Mutating an antibody Fv against ribosomal protein eS24

The target is small ribosomal subunit protein eS24 from Thermococcus sibiricus.

Target sequence: MEIRVIDTKENKLLGRKEIYFEVIHEGEPTPSRADVKGKLVAMLDLNPEATVVQYIRSYFGSHVSEGYAKAYESKERMLYIEPEYVLRREGIIQEQEE

Starting heavy and light chains, each numbered sequentially: VH: QITLKESGPTLVKPTQTLTLTCTFSGFSLSSSSGRVSWIRQPPGKALEWLALINSRDYKHNNPSLKSRLTVTKDTSKNQVVLTMTNMDPVDTATYYCARGPGTPYLAYWGQGTLVTVSS VL: DIQMTQSPSSLSTSVGDRVTITCRASQGIENLLAWYQQKPGKAPKLLIYEAFVLESGVASRFSGSGSGTDFTFTISSLQPEDVATYFCQQAYDFPYTFGQGTKLEIK

Folding the sequences together gives this model.
Amino acid sequence: MEIRVIDTKENKLLGRKEIYFEVIHEGEPTPSRADVKGKLVAMLDLNPEATVVQYIRSYFGSHVSEGYAKAYESKERMLYIEPEYVLRREGIIQEQEE
Amino acid sequence: QITLKESGPTLVKPTQTLTLTCTFSGFSLSSSSGRVSWIRQPPGKALEWLALINSRDYKHNNPSLKSRLTVTKDTSKNQVVLTMTNMDPVDTATYYCARGPGTPYLAYWGQGTLVTVSS
Amino acid sequence: DIQMTQSPSSLSTSVGDRVTITCRASQGIENLLAWYQQKPGKAPKLLIYEAFVLESGVASRFSGSGSGTDFTFTISSLQPEDVATYFCQQAYDFPYTFGQGTKLEIK
Repeated sequence: MEIRVIDTKENKLLGRKEIYFEVIHEGEPTPSRADVKGKLVAMLDLNPEATVVQYIRSYFGSHVSEGYAKAYESKERMLYIEPEYVLRREGIIQEQEE
Repeated sequence: QITLKESGPTLVKPTQTLTLTCTFSGFSLSSSSGRVSWIRQPPGKALEWLALINSRDYKHNNPSLKSRLTVTKDTSKNQVVLTMTNMDPVDTATYYCARGPGTPYLAYWGQGTLVTVSS
Repeated sequence: DIQMTQSPSSLSTSVGDRVTITCRASQGIENLLAWYQQKPGKAPKLLIYEAFVLESGVASRFSGSGSGTDFTFTISSLQPEDVATYFCQQAYDFPYTFGQGTKLEIK
């Protein structure tokens, strides 16, 4: 797969970069959030512990998926701002059982 | 500074084809971040997202309008063109072109152009 | 398509009052929701994205909250220049649909 950054917006109040990107996956299914995150982190020199991928959208018959990721200044800032369901889906926090 | 402006006819007869041009500045469709969307608003009604085009000519048309919509670009002129076939009085609306960081949040809008469809 | 339903359709209140507008999605949309302000004869202006994040240059009296299907837009202290129609918009799935709008007036 190939990742192309479409736009980056700095949000100083939240201490994060808001990253809009495309994933080009000719002849392949839509990649996982984990695979995409790993590549984004490497490409942009991000902190993997402070980065989440909110969505990857693929459309029927398309070789390109659209994505949105957020890279925070610190893990502490991310944990304060991100919704719990995103953090849980990313495996950053575990589900509370009992 | 990003600006967008819609141009084209303000009066169209039923069954005719509408062609609207969005002329913009402050960004380029040839860059990886180039995106433009078309949105309309019938008088007193909700906004409706019609279509978008990105730097790779990848296009998303609202499926409720199916083959009536065509979006093309002219990168050298900083223009995006909306073509909508078989116009009907229900298509009377203000038509906007717009852009934002990524597609879904529209931070920059043209002023809009009212298109009236009537005999 | 995801349907967005706003409440109320219109609201008349006084300068300095707290204003609350709600938006309900026909399915879960996570926090992927925007709020726009539109004045007569003008294009919409983006105020809030991702349910609660203020767009740059937007006054701090505007705020948003919610996730899933139920969202709230608030003006903490209404100002005369806030007379407008307000729309929500889901950013979850194309076509990105808008609420029907809430017309806000001052008594």

All structures and outcomes here are computed predictions about the interface, not measurements.

Heavy H60 rests against target Y59, and the backbone of light Y92 hydrogen-bonds to target R57. Does the mutant with heavy H60->M and light Y92->Q show enhanced predicted affinity over the starting design? No, diminished. Both contacts survive, leaving the cause unclear. The starting design remains the running best, which changes only when a mutant improves on it.

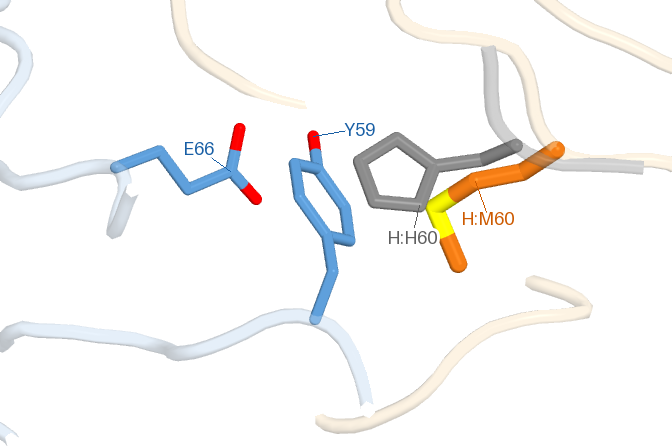
Heavy H60->M with target Y59 and E66, showing the old side chain in gray, the new in orange and target residues in blue. Throughout, dashed lines are the polar contacts of just the one model drawn; the discussion ignores those that don't recur across predictions.

Heavy Y58 touches target Y59 and S62, heavy P101 meets target Y20, and heavy T103 grazes target E66. How does predicted binding shift, if at all, with heavy Y58->L, P101->D and T103->G? It shifts upward, and all three carry forward. The leucine contacts target E66, the glycine brushes target Y20, and the aspartate forms a salt bridge with target K9. That charge pair plausibly helps, though its contribution is not isolated.

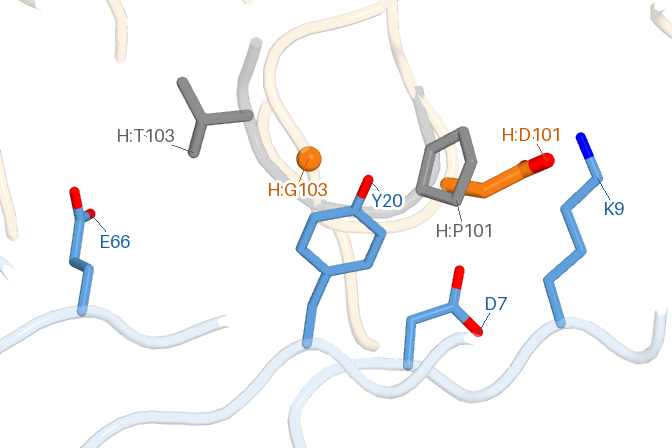
Heavy P101->D and T103->G with target D7, K9, Y20 and E66.

Heavy G103 skims target Y20, light E30 engages target Q54, Y85 and R89, and light L32 lies against target Y55. Are heavy G103->Y, light E30->S and light L32->Y likely to strengthen binding? No, they probably weaken it greatly. The complex cannot be modelled reliably, so its contacts are unknown. Adding two bulky rings while removing a salt bridge may spoil the fit.

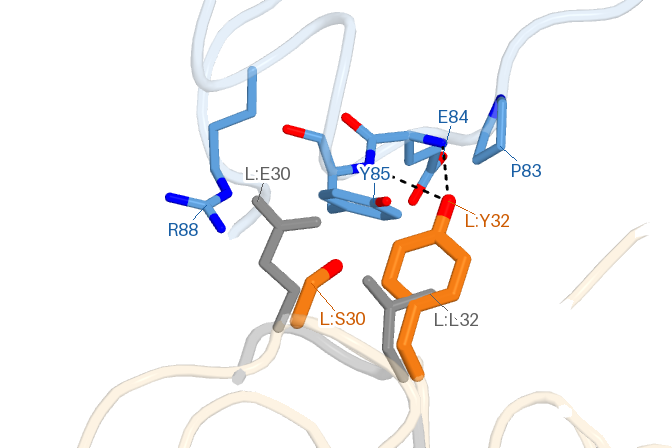
Light L32->Y and E30->S with target P83, E84, Y85 and R88, the old binder overlaid on the new pose.

Heavy S33 grazes target I6, heavy H60 touches target Y59, and heavy A107 makes no lasting contact. What would you expect heavy S33->A, H60->E and A107->D to do to binding? Probably weaken it. Heavy A33 gains a backbone hydrogen bond with target I6, but neither new acid finds a positive partner on the target. Light E30 also loses its bonds to target Q54 and R89, which may contribute.

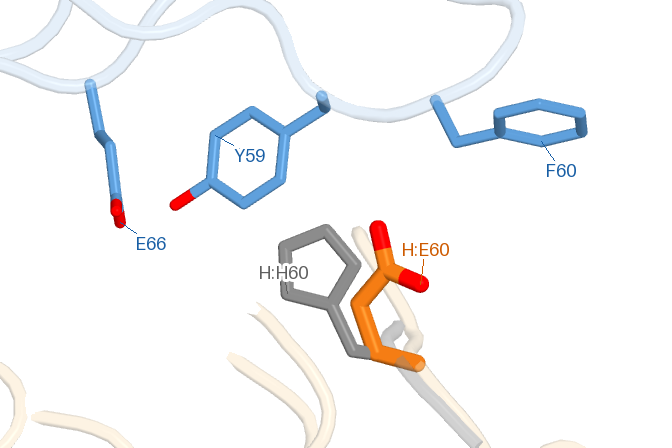
Heavy H60->E with target Y59, F60 and E66.

Heavy S33 grazes target I6, heavy R56 presses against like-charged target R4, and heavy G102 skims target I6, D7 and Y20. With heavy S33->M, R56->D and G102->K, is the mutant predicted to bind less or more avidly? Much less avidly. The methionine contacts target I6 and D7. The aspartate pairs with target R4 but lies near target E22, while the lysine approaches target K9, so one repulsion may have been traded for two.

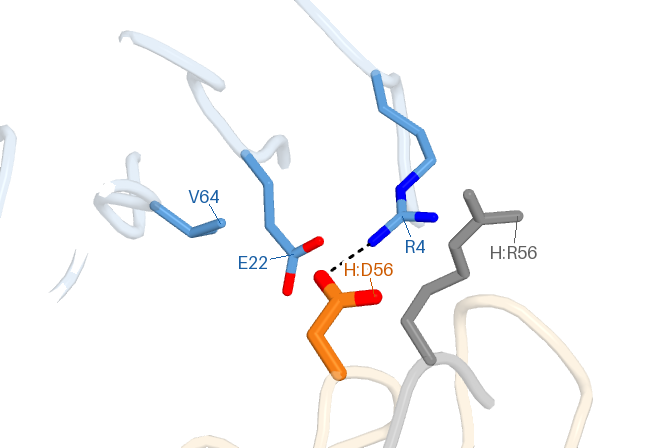
Heavy R56->D with target R4, E22 and V64.

Heavy N54 hydrogen-bonds to target E22, as the backbone of light A91 does to target R57. Do heavy N54->H and light A91->Q enhance predicted affinity over the running best? Yes, slightly, and both are kept. The histidine bonds to target E22 and E66, the backbone bond persists, and light Y96 also reaches target R57. These additions may just outweigh the lost salt bridge between heavy R35 and target E66.

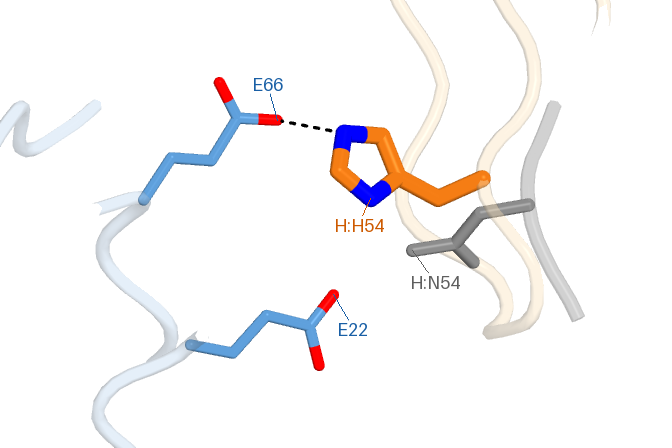
Heavy N54->H with target E22 and E66.

Heavy G34 has no stable target contact, while heavy H54 bridges target E22 and E66. Which way, if any, does modelled binding shift with heavy G34->L and H54->N? Downward. The leucine scarcely reaches target D7, the asparagine holds only target E22, and light Y96 releases target R57. Either the lost hydrogen bonds or the replacement of a flexible glycine could be responsible.

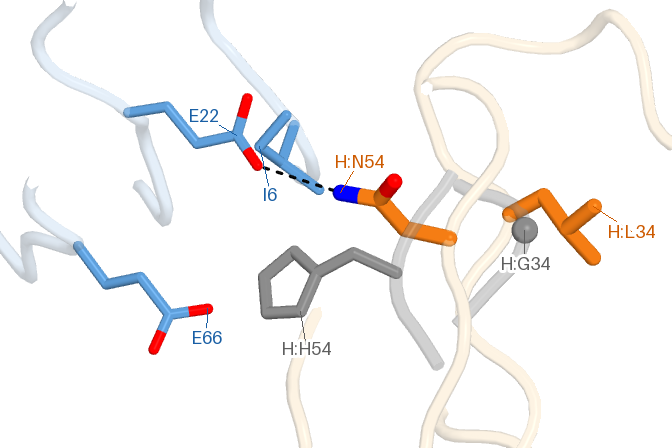
Heavy H54->N and G34->L with target I6, E22 and E66.

Heavy H54 still bridges target E22 and E66, heavy G103 skims target Y20, and light Q91 bonds through its backbone to target R57. Are the reversions heavy H54->N, heavy G103->T and light Q91->A likely to strengthen binding? No, they probably weaken it greatly. The backbone bond remains, but heavy positions 54 and 60 lose hydrogen bonds to target E66. The threonine takes over contact with target Y20 from heavy P104, perhaps unsettling the loop.

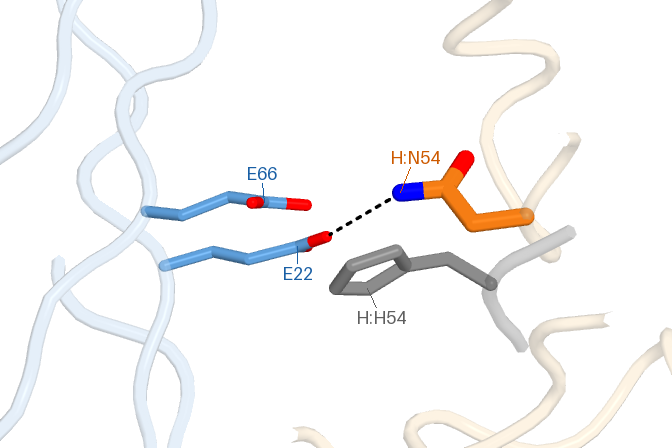
Heavy H54->N with target E22 and E66.

Heavy S32 brushes target I6, heavy H54 holds target E22 and E66, and light N31 hydrogen-bonds to target Q54. What should heavy S32->A, heavy H54->N and light N31->H do to binding? Probably strengthen it slightly, so all three are retained. Both heavy positions give up contacts, but light H31 settles against target P83 and Y85, hydrogen-bonding to the latter through backbone and side chain. Its compact polar ring seems suited to this patch and may offset those losses.

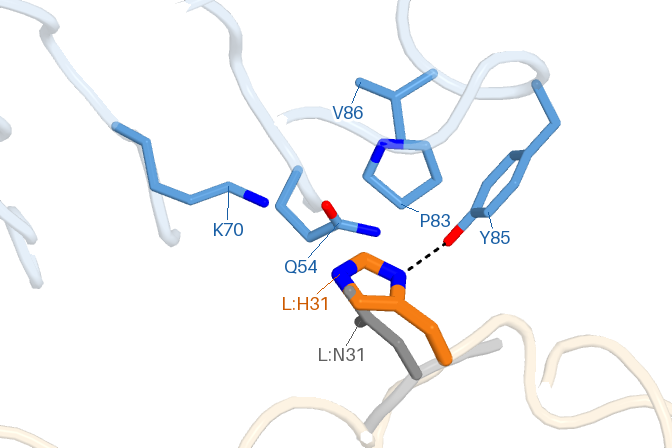
Light N31->H with target Q54, K70, P83, Y85 and V86.

Heavy R56 pairs with target E22 beside target R4, heavy G103 skims target Y20, and light Y96 hydrogen-bonds to target R57. Is a mutant with heavy R56->N, heavy G103->I and light Y96->D expected to bind less or more avidly? Far less avidly. The asparagine bonds to target R4 and E22, the isoleucine contacts target K9, E18 and Y20, and the aspartate pairs with target R57. These gains may disturb the wider fit, since light H31 no longer lies against target Y85.

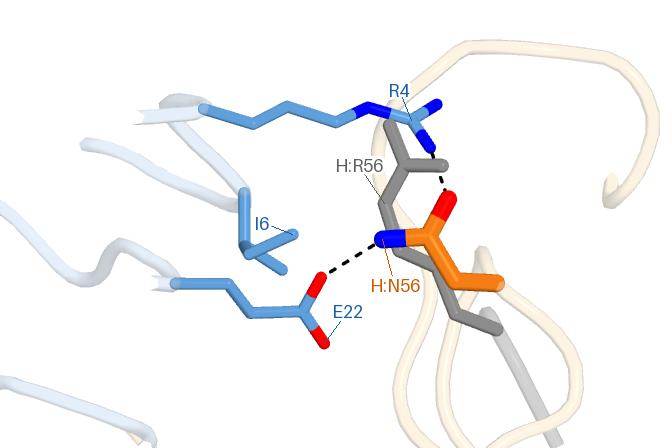
Heavy R56->N with target R4, I6 and E22.

Heavy S33 bonds to the backbone of target I6, heavy H60 engages target Y59 and E66, and light F52 touches target P83. Do heavy S33->M, heavy H60->W and light F52->L enhance computed affinity? No, it is greatly diminished. The methionine only grazes the target, the tryptophan moves to target F60, and the leucine loses steady contact. Giving up two hydrogen bonds and an aromatic contact with proline is a plausible cause.

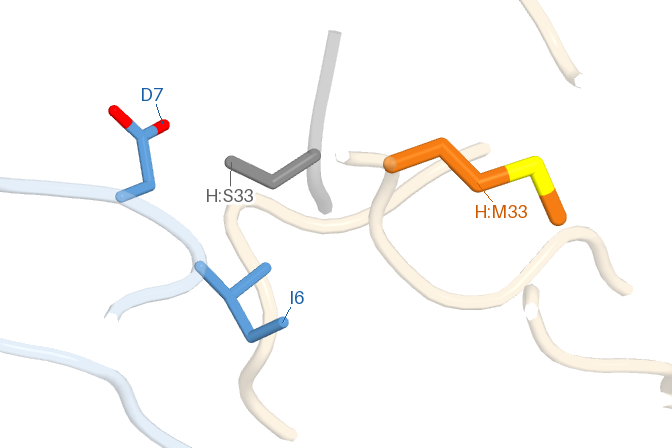
Heavy S33->M with target I6 and D7.

Light H31 holds target P83 and Y85, and light E55 forms a salt bridge with target K9. How does predicted binding shift with light H31->Y and E55->W? Sharply downward. Both new rings touch the same partners, but the hydrogen bonds to target Y85 and the salt bridge disappear. Packing alone appears a poor substitute for these polar interactions.

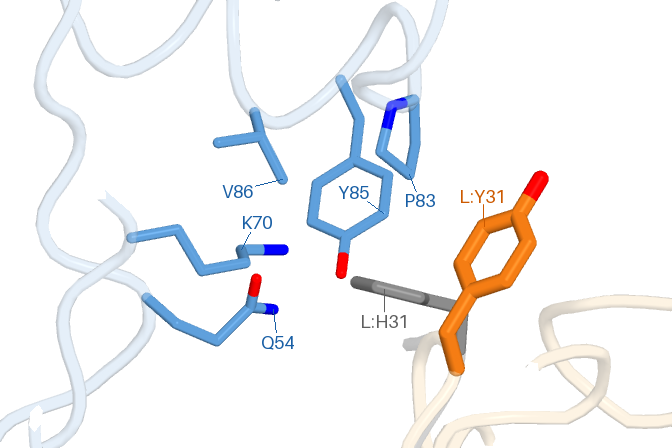
Light H31->Y with target Q54, K70, P83, Y85 and V86.

Heavy S33 contacts target I6 and D7, while light H31 bonds to target Y85. Are heavy S33->Y and light H31->W likely to strengthen binding? No, they probably weaken it substantially. The tyrosine engages target D7 but leaves I6. The tryptophan spreads over target Q54, P83, Y85 and V86, hydrogen-bonding only to Q54, which suggests that specific bonds matter more here than coverage.

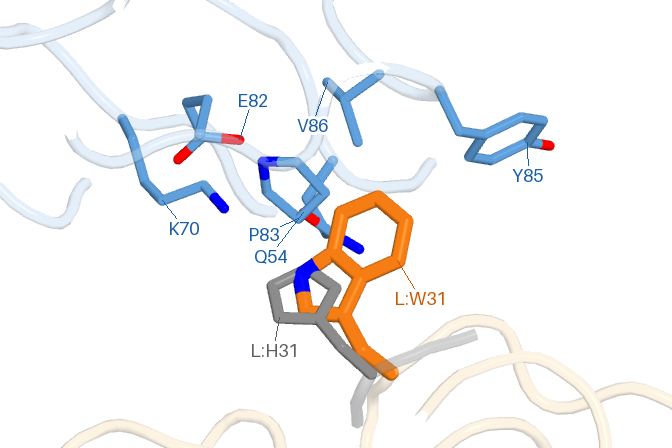
Light H31->W with target Q54, P83, Y85 and V86.

Heavy S33 bonds to target I6, heavy Y105 grazes target Y20, and the backbone of light Q91 holds target R57. What would you expect from heavy S33->A, heavy Y105->F and light Q91->V? Probably stronger binding, and this becomes the running best. The mutated residues gain no contacts, and the serine's hydrogen bond is lost. The benefit may be indirect, as heavy A32 now meets target I6 and heavy L58 meets target V64.

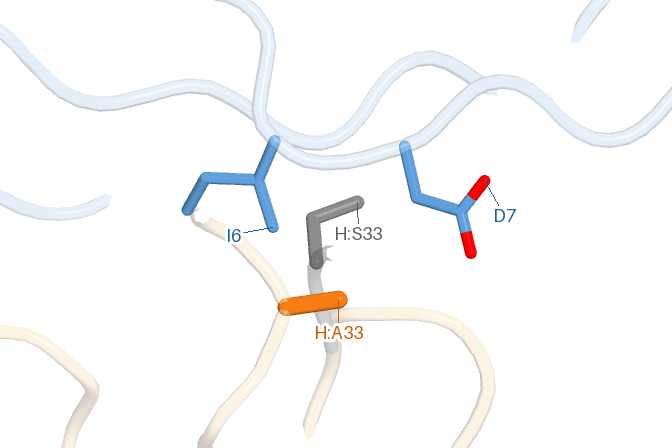
Heavy S33->A with target I6 and D7.

Heavy A32 touches target I6, heavy L58 covers target Y59, S62 and V64, and light H31 holds target P83 and Y85. With heavy A32->S, heavy L58->Y and light H31->N, is predicted binding less or more avid? Much less avid. Both heavy positions keep their partners, but the asparagine bonds only to target Q54. Leaving target P83 and Y85 seems a likely cost, along with reduced packing around target Y59.

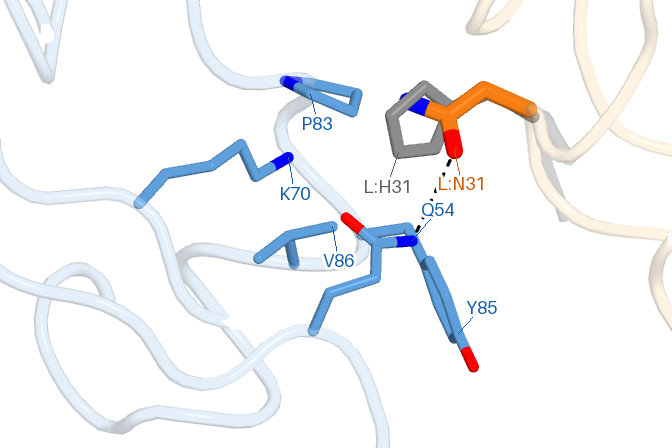
Light H31->N with target Q54, K70, P83, Y85 and V86.

Heavy N54 bonds to target E66, heavy S55 to target R4 and E22, and heavy D101 pairs with target K9. Do heavy N54->L, S55->H and D101->K enhance modelled affinity? No, it falls steeply. The leucine touches target E66 without a hydrogen bond, and the histidine keeps only target R4. The lysine sits against target K9, probably turning attraction into repulsion.

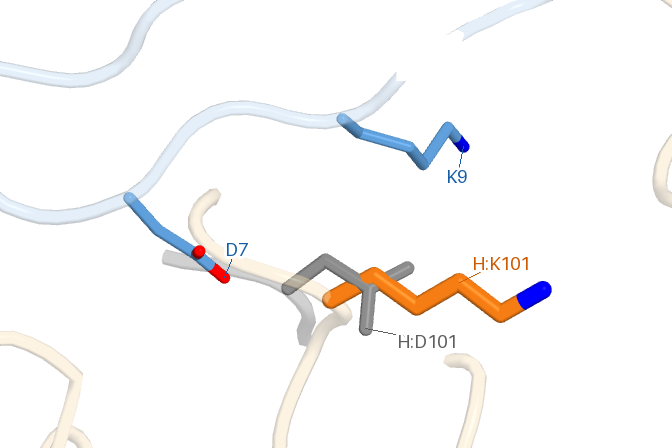
Heavy D101->K with target D7 and K9.

Heavy L58 covers target Y59, S62 and V64, while light E30 engages target Q54, Y85 and R89. Does predicted binding shift with heavy L58->N and light E30->M? It shifts far downward. The asparagine hydrogen-bonds to target S62 but leaves V64, and the methionine retains only target Y85. The lost nonpolar contact and the missing salt bridge to target R89 may both count.

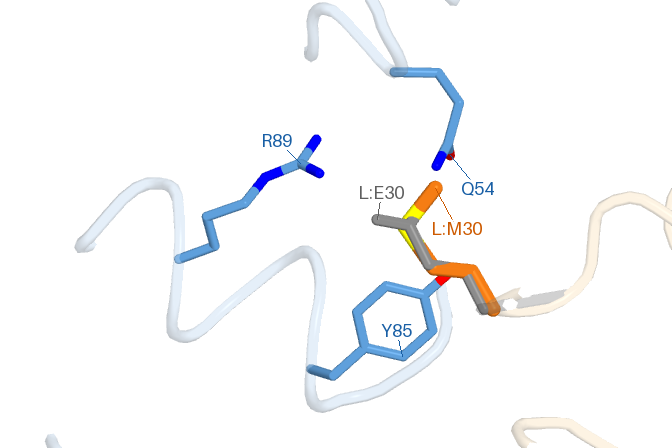
Light E30->M with target Q54, Y85 and R89.

Heavy N54 bonds to target E66, heavy D101 pairs with target K9, and light E50 pairs with target R16 and K70. Are heavy N54->T, heavy D101->I and light E50->D likely to strengthen binding? No, they probably weaken it. The threonine hardly reaches target E66, the isoleucine rests on target D7, and the shorter acid keeps target R16 but misses K70. Two lost salt bridges could explain the decline.

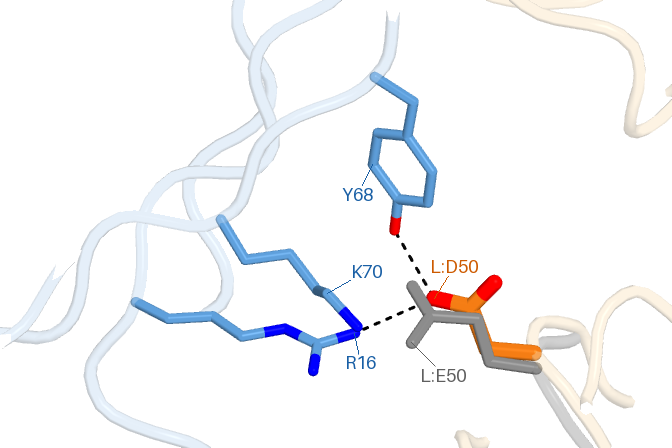
Light E50->D with target R16, Y68 and K70.

Light H31 holds target P83 and Y85, light Y49 bonds to target N11 and E18, and light V53 touches target L14. With light H31->Q, Y49->Q and V53->F, is the mutant expected to bind less or more avidly? Far less avidly. The phenylalanine adds contacts with target R16 and I81, but light Q31 trades target Y85 for Q54, and light Q49 makes only glancing contact. The lost hydrogen bonds probably outweigh the added packing.

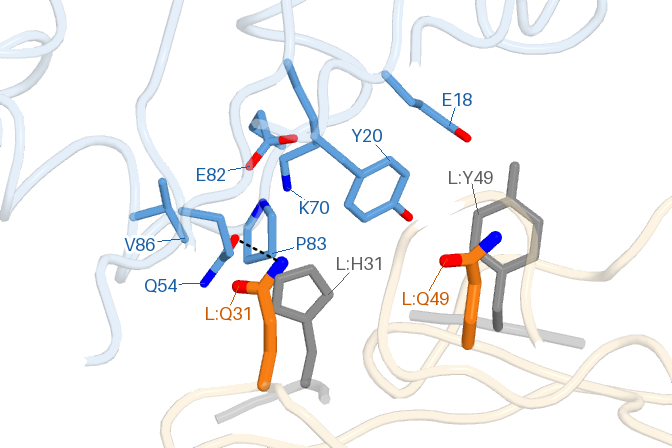
Light H31->Q and Y49->Q with target E18, Y20, Q54 and P83.

The best design overall carries heavy S32->A, S33->A, Y58->L, P101->D, T103->G and Y105->F, with light N31->H and A91->V. It is predicted to bind far better than the start, with a confidently modelled interface.

Final sequence: VH: QITLKESGPTLVKPTQTLTLTCTFSGFSLSSAAGRVSWIRQPPGKALEWLALINSRDLKHNNPSLKSRLTVTKDTSKNQVVLTMTNMDPVDTATYYCARGDGGPFLAYWGQGTLVTVSS VL: DIQMTQSPSSLSTSVGDRVTITCRASQGIEHLLAWYQQKPGKAPKLLIYEAFVLESGVASRFSGSGSGTDFTFTISSLQPEDVATYFCQQVYDFPYTFGQGTKLEIK

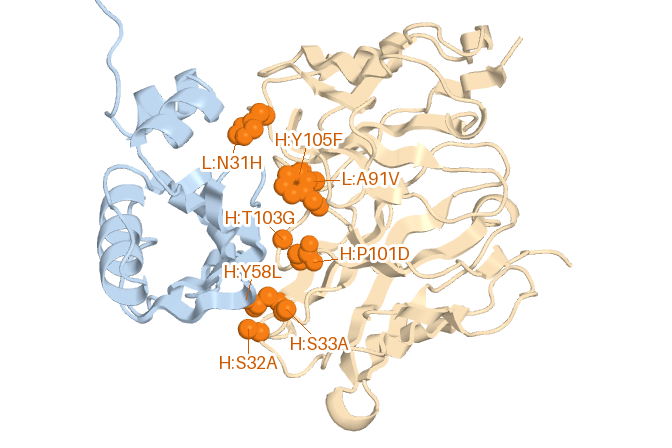
The final complex, with the target pale blue, the binder pale orange and side chains that differ from the start as orange spheres.

Because every mutant combines mutations, preferences at single positions are inferences. The predictions favor acids facing the target's basic residues: heavy D101 and light E55 at target K9, light E30 at target R89, and light E50, long enough to reach both target R16 and K70. They favor histidine at light 31 against target P83 and Y85, and tyrosine at light 49 for target N11 and E18.

Around target E22 and E66, they favor hydrogen-bonding residues at heavy 54 and 55, flanked by heavy R35 and R56. Heavy L58 and H60 supply packing at target Y59, while light 91 and 92 hold target R57 through their backbones. The predictions disfavor bulk at heavy 33 and 103, positive charge near target K9, and larger side chains that gain contact at the expense of salt bridges or hydrogen bonds.